Student: What is the target, and where does the binder sit?

Tutor: It is the ribosomal processing cysteine protease Prp from a Clostridiaceae bacterium. The binder, a nanobody, sits against a helical stretch and its neighbouring strands and loops. All structures and binding outcomes here are computed predictions rather than experimental measurements.

Student: Here is the target sequence: MIELIIAQDREGGRHGFVAKGHANYACREEDDIICAAVTALAAQAIGAVQDLTDVAMTYWTEPGDIGLRLTERKTESAAELEKVDLLLAALEIGCRQIELSYNTDAAKYVEVRVEESAT

And the starting nanobody: EVQLVESGGGTVQPGGSLRLSCEVSGTSVLSHPSGWDRQAPGKQRELVATIGFLGKTKYADSVKGRFAISRDKDKNTVYLEMNNLKPEDTAVYYCDVPRIVAGEGGLVRSWGQGTQVTVSS

Predicted complex (target, then binder):
């Protein structure tokens, strides 16, 4: 199962994400269409925050661990943070569509969670 | 297979300049954000510069205004121009190119062997 965790502040502003684990939809990883779909959405979110915003950010990509974090969130303008929120909302929407399309009571491939980040 | 070959490192005095090059094969430098990381002895690897698919550049605060990242699509090469070098810039510098790969969970970040930059006072 992949866990997609969206970090939000108290105001509901999305400012980071982590995608952990593997969907285990197929025996061969290259045939796992759910892993491929979530990875494409995560890569798109990283690239979009990079190209479409001025925020200071870091990201990582490892097998079963992909994420993005803002490094200077306290000094970023509200306008730039709103762009990040919008881009991460699009990521959440895409991952929830996969969750609803493929998860059953017997098999869960993707779980989307939203967590208030204290850090 | 993706191969990254860093070059252009060396030893310089404080205030000096170097230009690092990263020749990329097996993928396009335009497919994902490209970047330069560095790792000093006993320290964690840190991302110092990135260039996005649409050309937006970003820098760590420690190098902003002194370093400039660029790429050449025709040569499939990423560059890092480093000016006003300081002793704290001493590190091994790695080029990275993330890419989408079937069979690896989808996204893989590749690094080269690195190139040493030494700023001696």
């Amino acid at each position: 199962m992949i866990e997609l965790i969206i970090a939000q502040d108290r105001e509901g502003g999305r400012h980071g994400f982590v995608a952990k684990g593997h969907a285990n939809y197929a025996c061969r990883e290259e045939d796992d269409i759910i892993c491929a779909a979530v990875t494409a959405l995560a890569a798109q979110a990283i690239g979009a925050v990079q190209d479409l915003t001025d925020v200071a950010m870091t990201y990582w990509t490892e097998p079963g661990d992909i994420g993005l974090r803002l490094t200077e969130r306290k000094t970023e303008s509200a306008a730039e943070l709103e762009k990040v929120d919008l881009l991460l909302a699009a990521l959440e929407i895409g991952c929830r569509q996969i969750e609803l399309s493929y998860n059953t009571d017997a098999a869960k491939y993707v779980e989307v969670r939203v967590e208030e980040s204290a850090t | 297979e993706v191969q990254l070959v860093e070059s252009g490192g060396g030893t310089v005095q404080p205030g000096g300049s170097l230009r690092l090059s990263c020749e990329v094969s097996g993928t396009s430098v335009l497919s994902h954000p490209s970047g330069w990381d560095r790792q000093a002895p006993g320290k964690q690897r840190e991302l110092v510069a990135t260039i996005g698919f649409l050309g937006k550049t970003k820098y760590a605060d420690s190098v902003k205004g002194r370093f400039a990242i660029s790429r050449d699509k025709d040569k499939n090469t990423v560059y890092l121009e480093m000016n006003n070098l300081k002793p704290e810039d001493t590190a091994v510098y790695y080029c990275d190119v993330p890419r989408i790969v079937a069979g690896e969970g989808g996204l893989v970040r590749s690094w080269g062997q690195g190139t040493q930059v030494t700023v001696s006072s």

Numbering runs sequentially along each chain, with no antibody scheme. What does the nanobody variant H32F/G105H do?

Tutor: His32 in CDR1 has no stable contact, while the backbone of Gly105 in CDR3 hydrogen-bonds to target Thr39. The modelled interface improves, and both mutations are kept. Phe32 lies against target Ala43, Ile46, Tyr59 and Thr61, and His105 against target Cys35. Covering this largely nonpolar surface probably helps, though neither mutation can be credited alone.

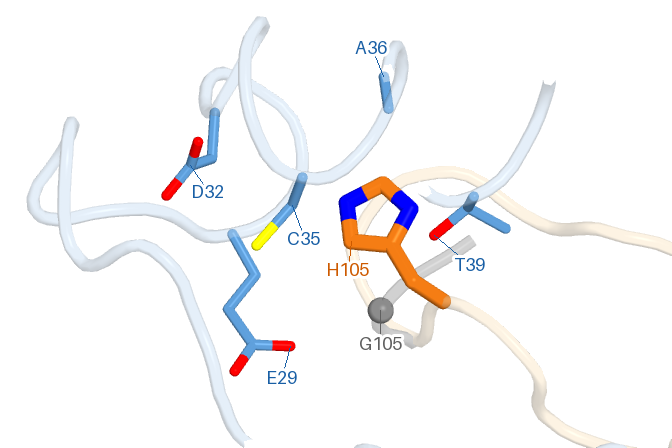
G105H, with the old residue gray, the new orange, and target residues including Cys35 and Thr39 blue. In every panel, a dashed line is a polar contact in that particular model; the discussion ignores those that don't recur across predictions.

Student: What about F32V/L54Q?

Tutor: Phe32 covers that patch, and Leu54 in CDR2 meets target Asp51 through packing and a backbone hydrogen bond. The pair is predicted to impair binding and is dropped. Gln54 preserves both interactions, but Val32 loses touch, suggesting valine is too short.

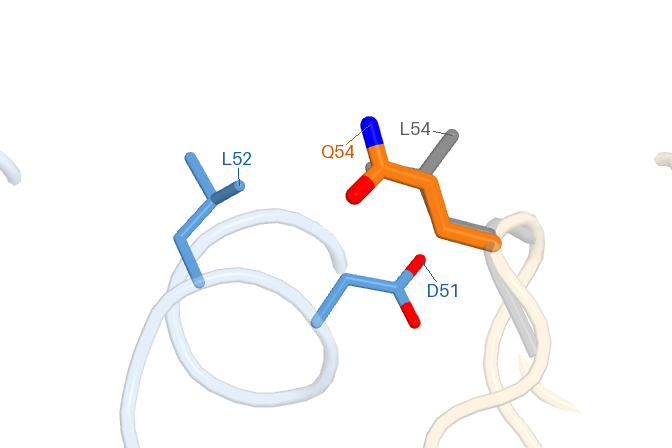
L54Q beside target Asp51 and Leu52.

Student: And P33L?

Tutor: Pro33 in CDR1 rests against target Gly47 and Gln50. This variant is expected to be a stronger binder and becomes the best design so far. Leu33 touches target Gln50 and Tyr59, so its longer hydrophobic side chain plausibly helps by reaching the aromatic ring.

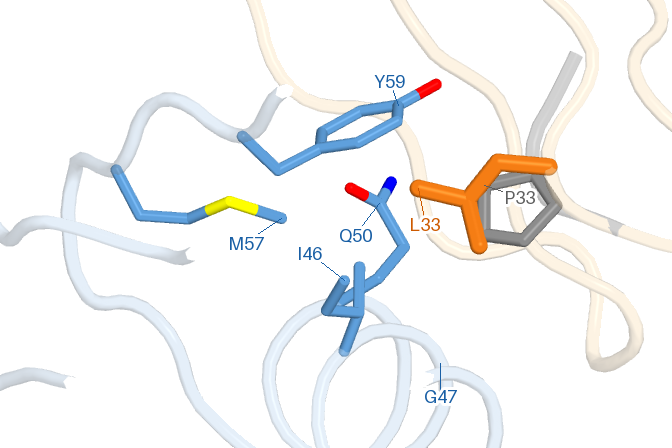
P33L near target Gly47, Gln50 and Tyr59.

Student: How does L33Q/P98L fare?

Tutor: Leu33 spans target Gln50 and Tyr59, while Pro98 in CDR3 grazes target Thr61. The modelled interface deteriorates, so neither mutation stays. Gln33 hydrogen-bonds to both of leucine's partners, and Leu98 meets target Tyr59. The new bonds may not repay the cost of taking an amide out of water, but Leu98 could also be responsible.

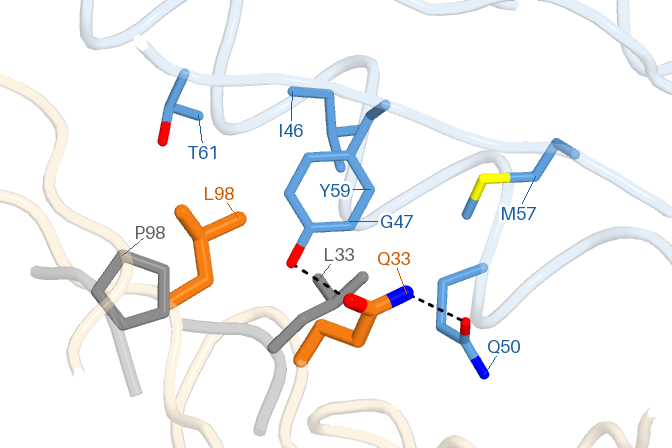
L33Q/P98L with target Gln50, Tyr59 and Thr61.

Student: What happens with G52T/I100V?

Tutor: Gly52 in CDR2 only brushes target Gln50 and Asp51, and Ile100 in CDR3 leans on target Ala43. A much weaker binder is expected, and the variant is discarded. Thr52 hydrogen-bonds to target Asp51 and Val100 contacts target Thr39, but binder Thr50 and Lys56 lose their hydrogen bonds to the target's Gln50–Asp51 segment. A side chain at 52 may push its neighbours out of position.

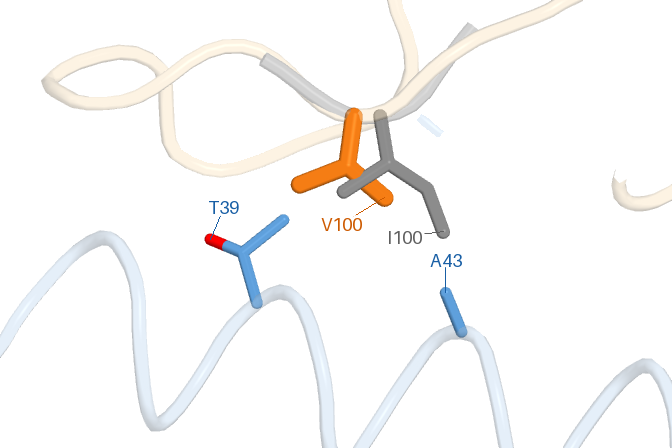
I100V beside target Thr39 and Ala43.

Student: And G52V/F53L?

Tutor: Gly52 has those faint contacts, and the backbone of Phe53 bonds to target Asp51. These mutations are predicted to impair binding severely and are left behind. The nanobody adopts a different pose, with Val52 on target Leu100 and Leu53 on target Gln97, perhaps because valine cannot fit the original arrangement.

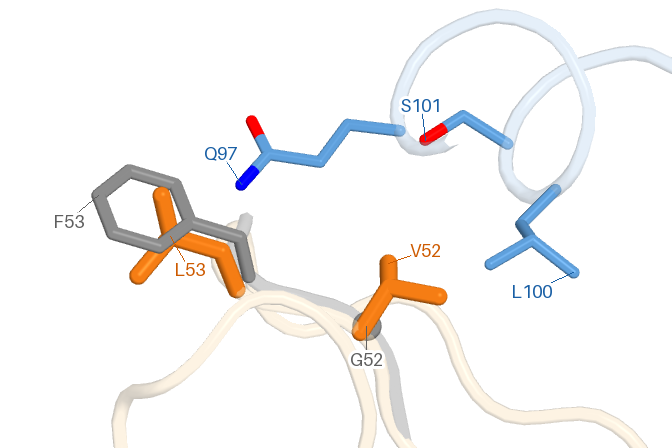
G52V/F53L near target Gln97 and Leu100, with the old binder laid onto the new pose.

Student: What does L33D/R109W do?

Tutor: Leu33 sits against target Gln50 and Tyr59, while Arg109 in CDR3 touches and hydrogen-bonds to target Thr61. The modelled interface deteriorates sharply, and the pair is dropped. No reliable placement emerges, so contacts cannot explain it. Burying a charge at 33 and adding a bulky ring at 109 are both possible causes.

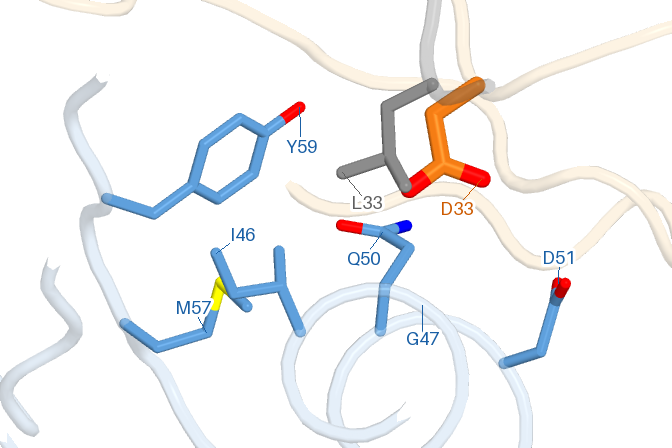
L33D near target Gln50, Asp51 and Tyr59.

Student: What about T50S?

Tutor: Binder Thr50 in CDR2 hydrogen-bonds to target Gln50. Predicted binding is essentially unchanged, so threonine stays. Serine retains that bond and adds one through its backbone, suggesting that threonine's methyl group matters little.

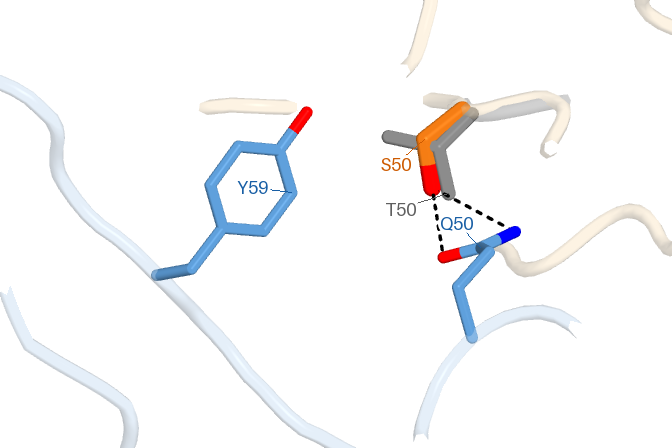
T50S beside target Gln50 and Tyr59.

Student: And F53Y/K58G?

Tutor: Phe53 makes its backbone bond to target Asp51. Lys58, also in CDR2, lies along target Gln50 and hydrogen-bonds to the backbone of target Thr53 and Val55. The variant is expected to be a weaker binder and is set aside. Tyr53 keeps the backbone bond, whereas Gly58 has no lasting contact. The likely cost is losing lysine's long reach and its amino group, which suits backbone carbonyls.

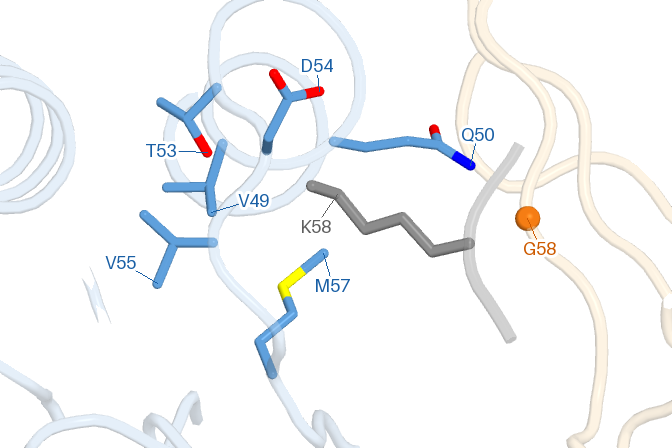
K58G with target Gln50, Thr53 and Val55.

Student: How does G52Y compare?

Tutor: Gly52 lightly touches target Gln50 and Asp51. This mutation alone is predicted to impair binding greatly, so glycine remains. The nanobody has no dependable pose, consistent with a position that lacks room or needs glycine's backbone flexibility.

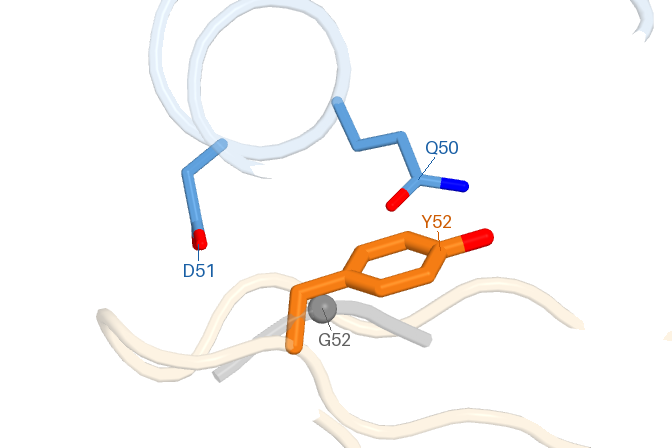
G52Y beside target Gln50 and Asp51.

Student: What about I100L/A102Y in CDR3?

Tutor: Ile100 rests on target Ala43, and Ala102 skims target Asp31. The modelled interface holds about level, and neither mutation is adopted. Tyr102 settles against target Thr39 and Ala40, while Leu100 nearly loses target Ala43, so gain and loss may cancel.

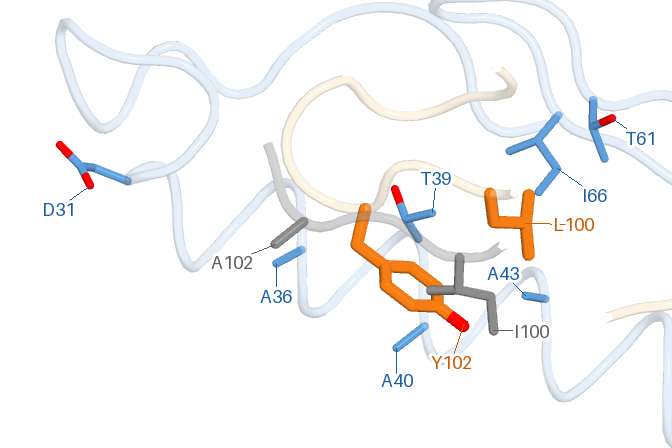
I100L/A102Y near target Thr39, Ala40 and Ala43.

Student: And L54K/I100Y?

Tutor: Leu54 contacts target Asp51, and Ile100 target Ala43. Binding is expected to be similar, leaving the best design so far unchanged. Lys54 repeats leucine's contacts without forming a salt bridge, and Tyr100 merely brushes target Thr39 and Ala40. Both positions seem fairly tolerant.

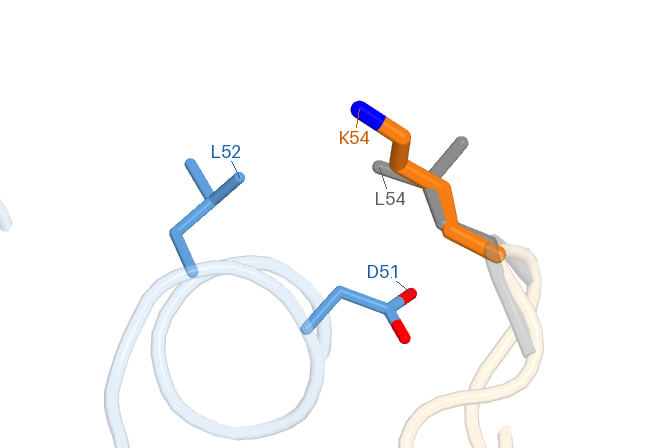
L54K beside target Asp51 and Leu52.

Student: What comes of F53Y/P98N?

Tutor: Phe53 bonds through its backbone to target Asp51, and Pro98 scarcely reaches target Thr61. The pair is predicted to improve binding and is carried forward. Tyr53 keeps the same bond, while Asn98 touches and hydrogen-bonds to target Tyr59. Asparagine is the likelier contributor, since its small amide offers tyrosine a polar partner that proline and leucine cannot, though no variant isolates it.

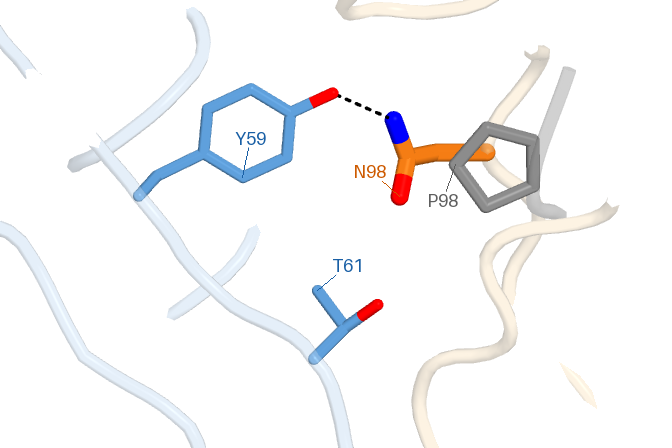
P98N with target Tyr59 and Thr61.

Student: And V101R/G106T?

Tutor: In CDR3, Val101 has no persistent contact, and Gly106 grazes target Thr39. The modelled interface improves, making this the best design so far. Direct contacts do not explain why, as Arg101 has no stable partner and Thr106 only skims target Thr39 and Pro63. However, binder Gly103 gains a backbone-to-backbone bond with target Glu30, and binder His105 bonds to the backbone of target Glu29 and Glu30. The mutations may reshape or steady the loop.

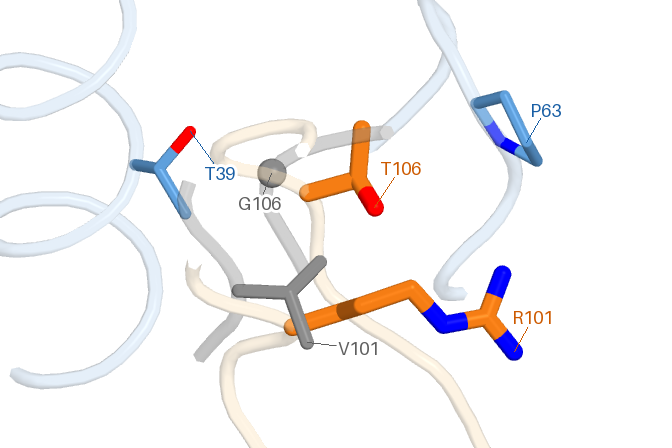
V101R/G106T with target Thr39 and Pro63.

Student: What does H105V/L107A do?

Tutor: Besides making those bonds, His105 nestles against target Glu30, Asp32, Cys35 and Ala36. Leu107, also in CDR3, covers target Thr39, Ala43, Thr61 and Ile66. A weaker binder is expected, so both residues stay. Val105 hardly engages, Ala107 keeps only target Thr61, and binder Gly103 loses its bond. The smaller side chains probably leave both patches underfilled.

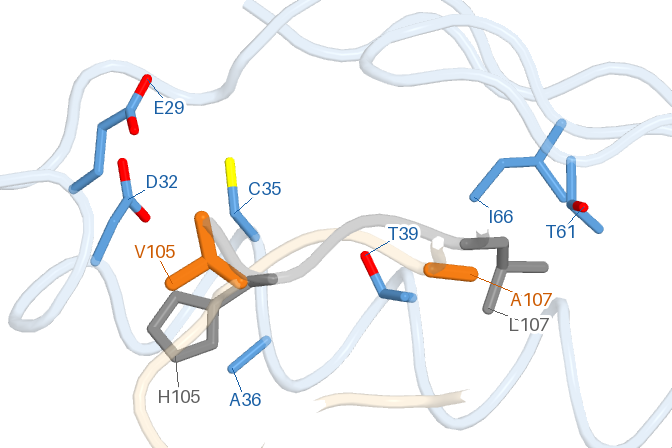
H105V/L107A near target Cys35, Thr39, Thr61 and Ile66.

Student: How about G52A/G103W?

Tutor: Gly52 is just within reach of target Gln50 and Asp51, and Gly103 pairs with the backbone of target Glu30. The modelled interface deteriorates, and the variant is dropped. Ala52 presses on target Gln50, and Trp103 keeps the backbone bond while adding packing on target Glu30, but binder Phe32 and His105 lose some packing. Given the other variants at 52, even a methyl group may crowd it, though tryptophan may share the blame.

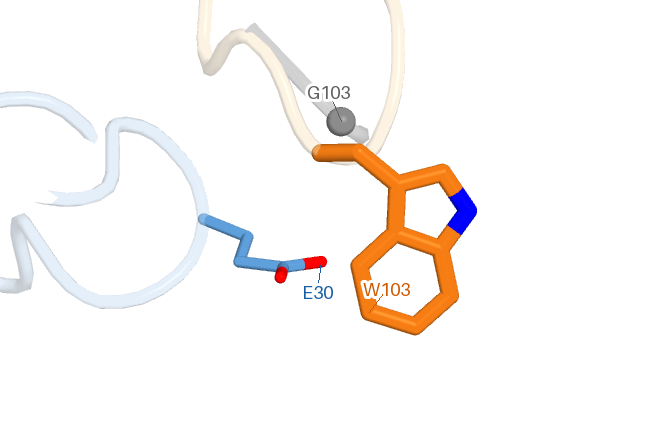
G103W beside target Glu30.

Student: And K56F/E104N?

Tutor: Lys56 in CDR2 forms a salt bridge with target Asp54, lies against that loop, and bonds through its backbone to target Gln50 and Asp51. Glu104 in CDR3 brushes target Glu29. This is expected to be a far weaker binder and is not kept. Its placement is too uncertain to read contacts from, but losing the well-connected lysine is the more plausible cause.

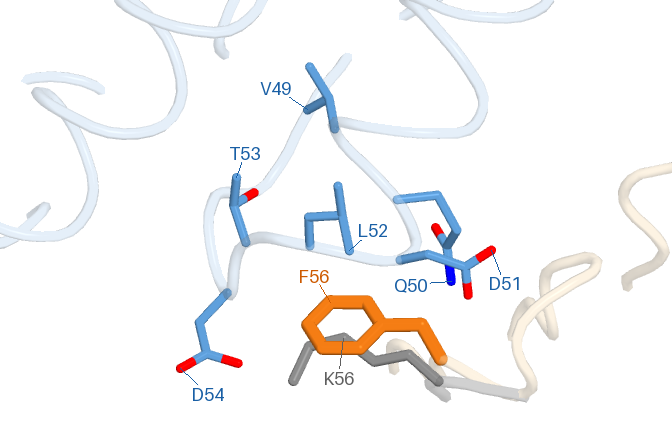
K56F near target Gln50, Asp51 and Asp54, with the variant laid onto the earlier design's pose.

Student: Which design is best overall?

Tutor: The one carrying H32F/P33L/F53Y/P98N/V101R/G105H/G106T. Its interface is confidently modelled, and it is expected to be a much stronger binder than the starting nanobody.

Its sequence is: EVQLVESGGGTVQPGGSLRLSCEVSGTSVLSFLSGWDRQAPGKQRELVATIGYLGKTKYADSVKGRFAISRDKDKNTVYLEMNNLKPEDTAVYYCDVNRIRAGEHTLVRSWGQGTQVTVSS

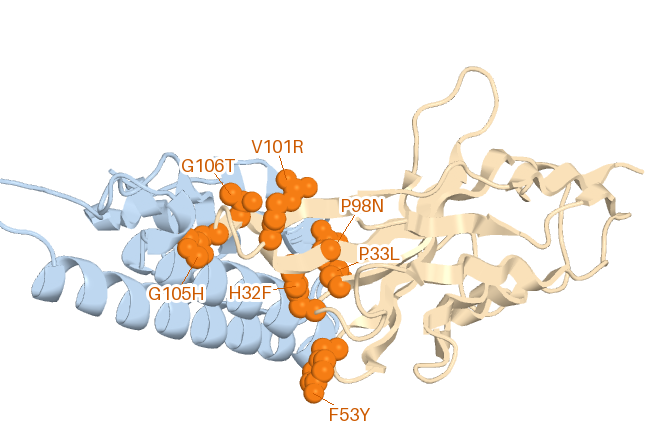
The final complex, with the target pale blue, the binder pale orange, and side chains that differ from the start as orange spheres.

Student: So what does this target want from a binder?

Tutor: The predictions favor substantial hydrophobic side chains, Phe32, Leu33 and Leu107, over the surface around target Ala43, Ile46, Tyr59 and Ile66. They favor Asn98 as a small polar partner for target Tyr59, and His105 for both packing near target Cys35 and bonding to the nearby backbone, perhaps helped indirectly by Arg101 and Thr106. In CDR2 they favor long, positively charged side chains, Lys56 for target Asp54 and Lys58 for the adjacent backbone.

Binder positions 54 and 100 appear more forgiving. The predictions argue against replacing Gly52 and, less certainly because the mutations come in pairs, against polar residues at 33, shrinking 32, 105 or 107, or removing either lysine.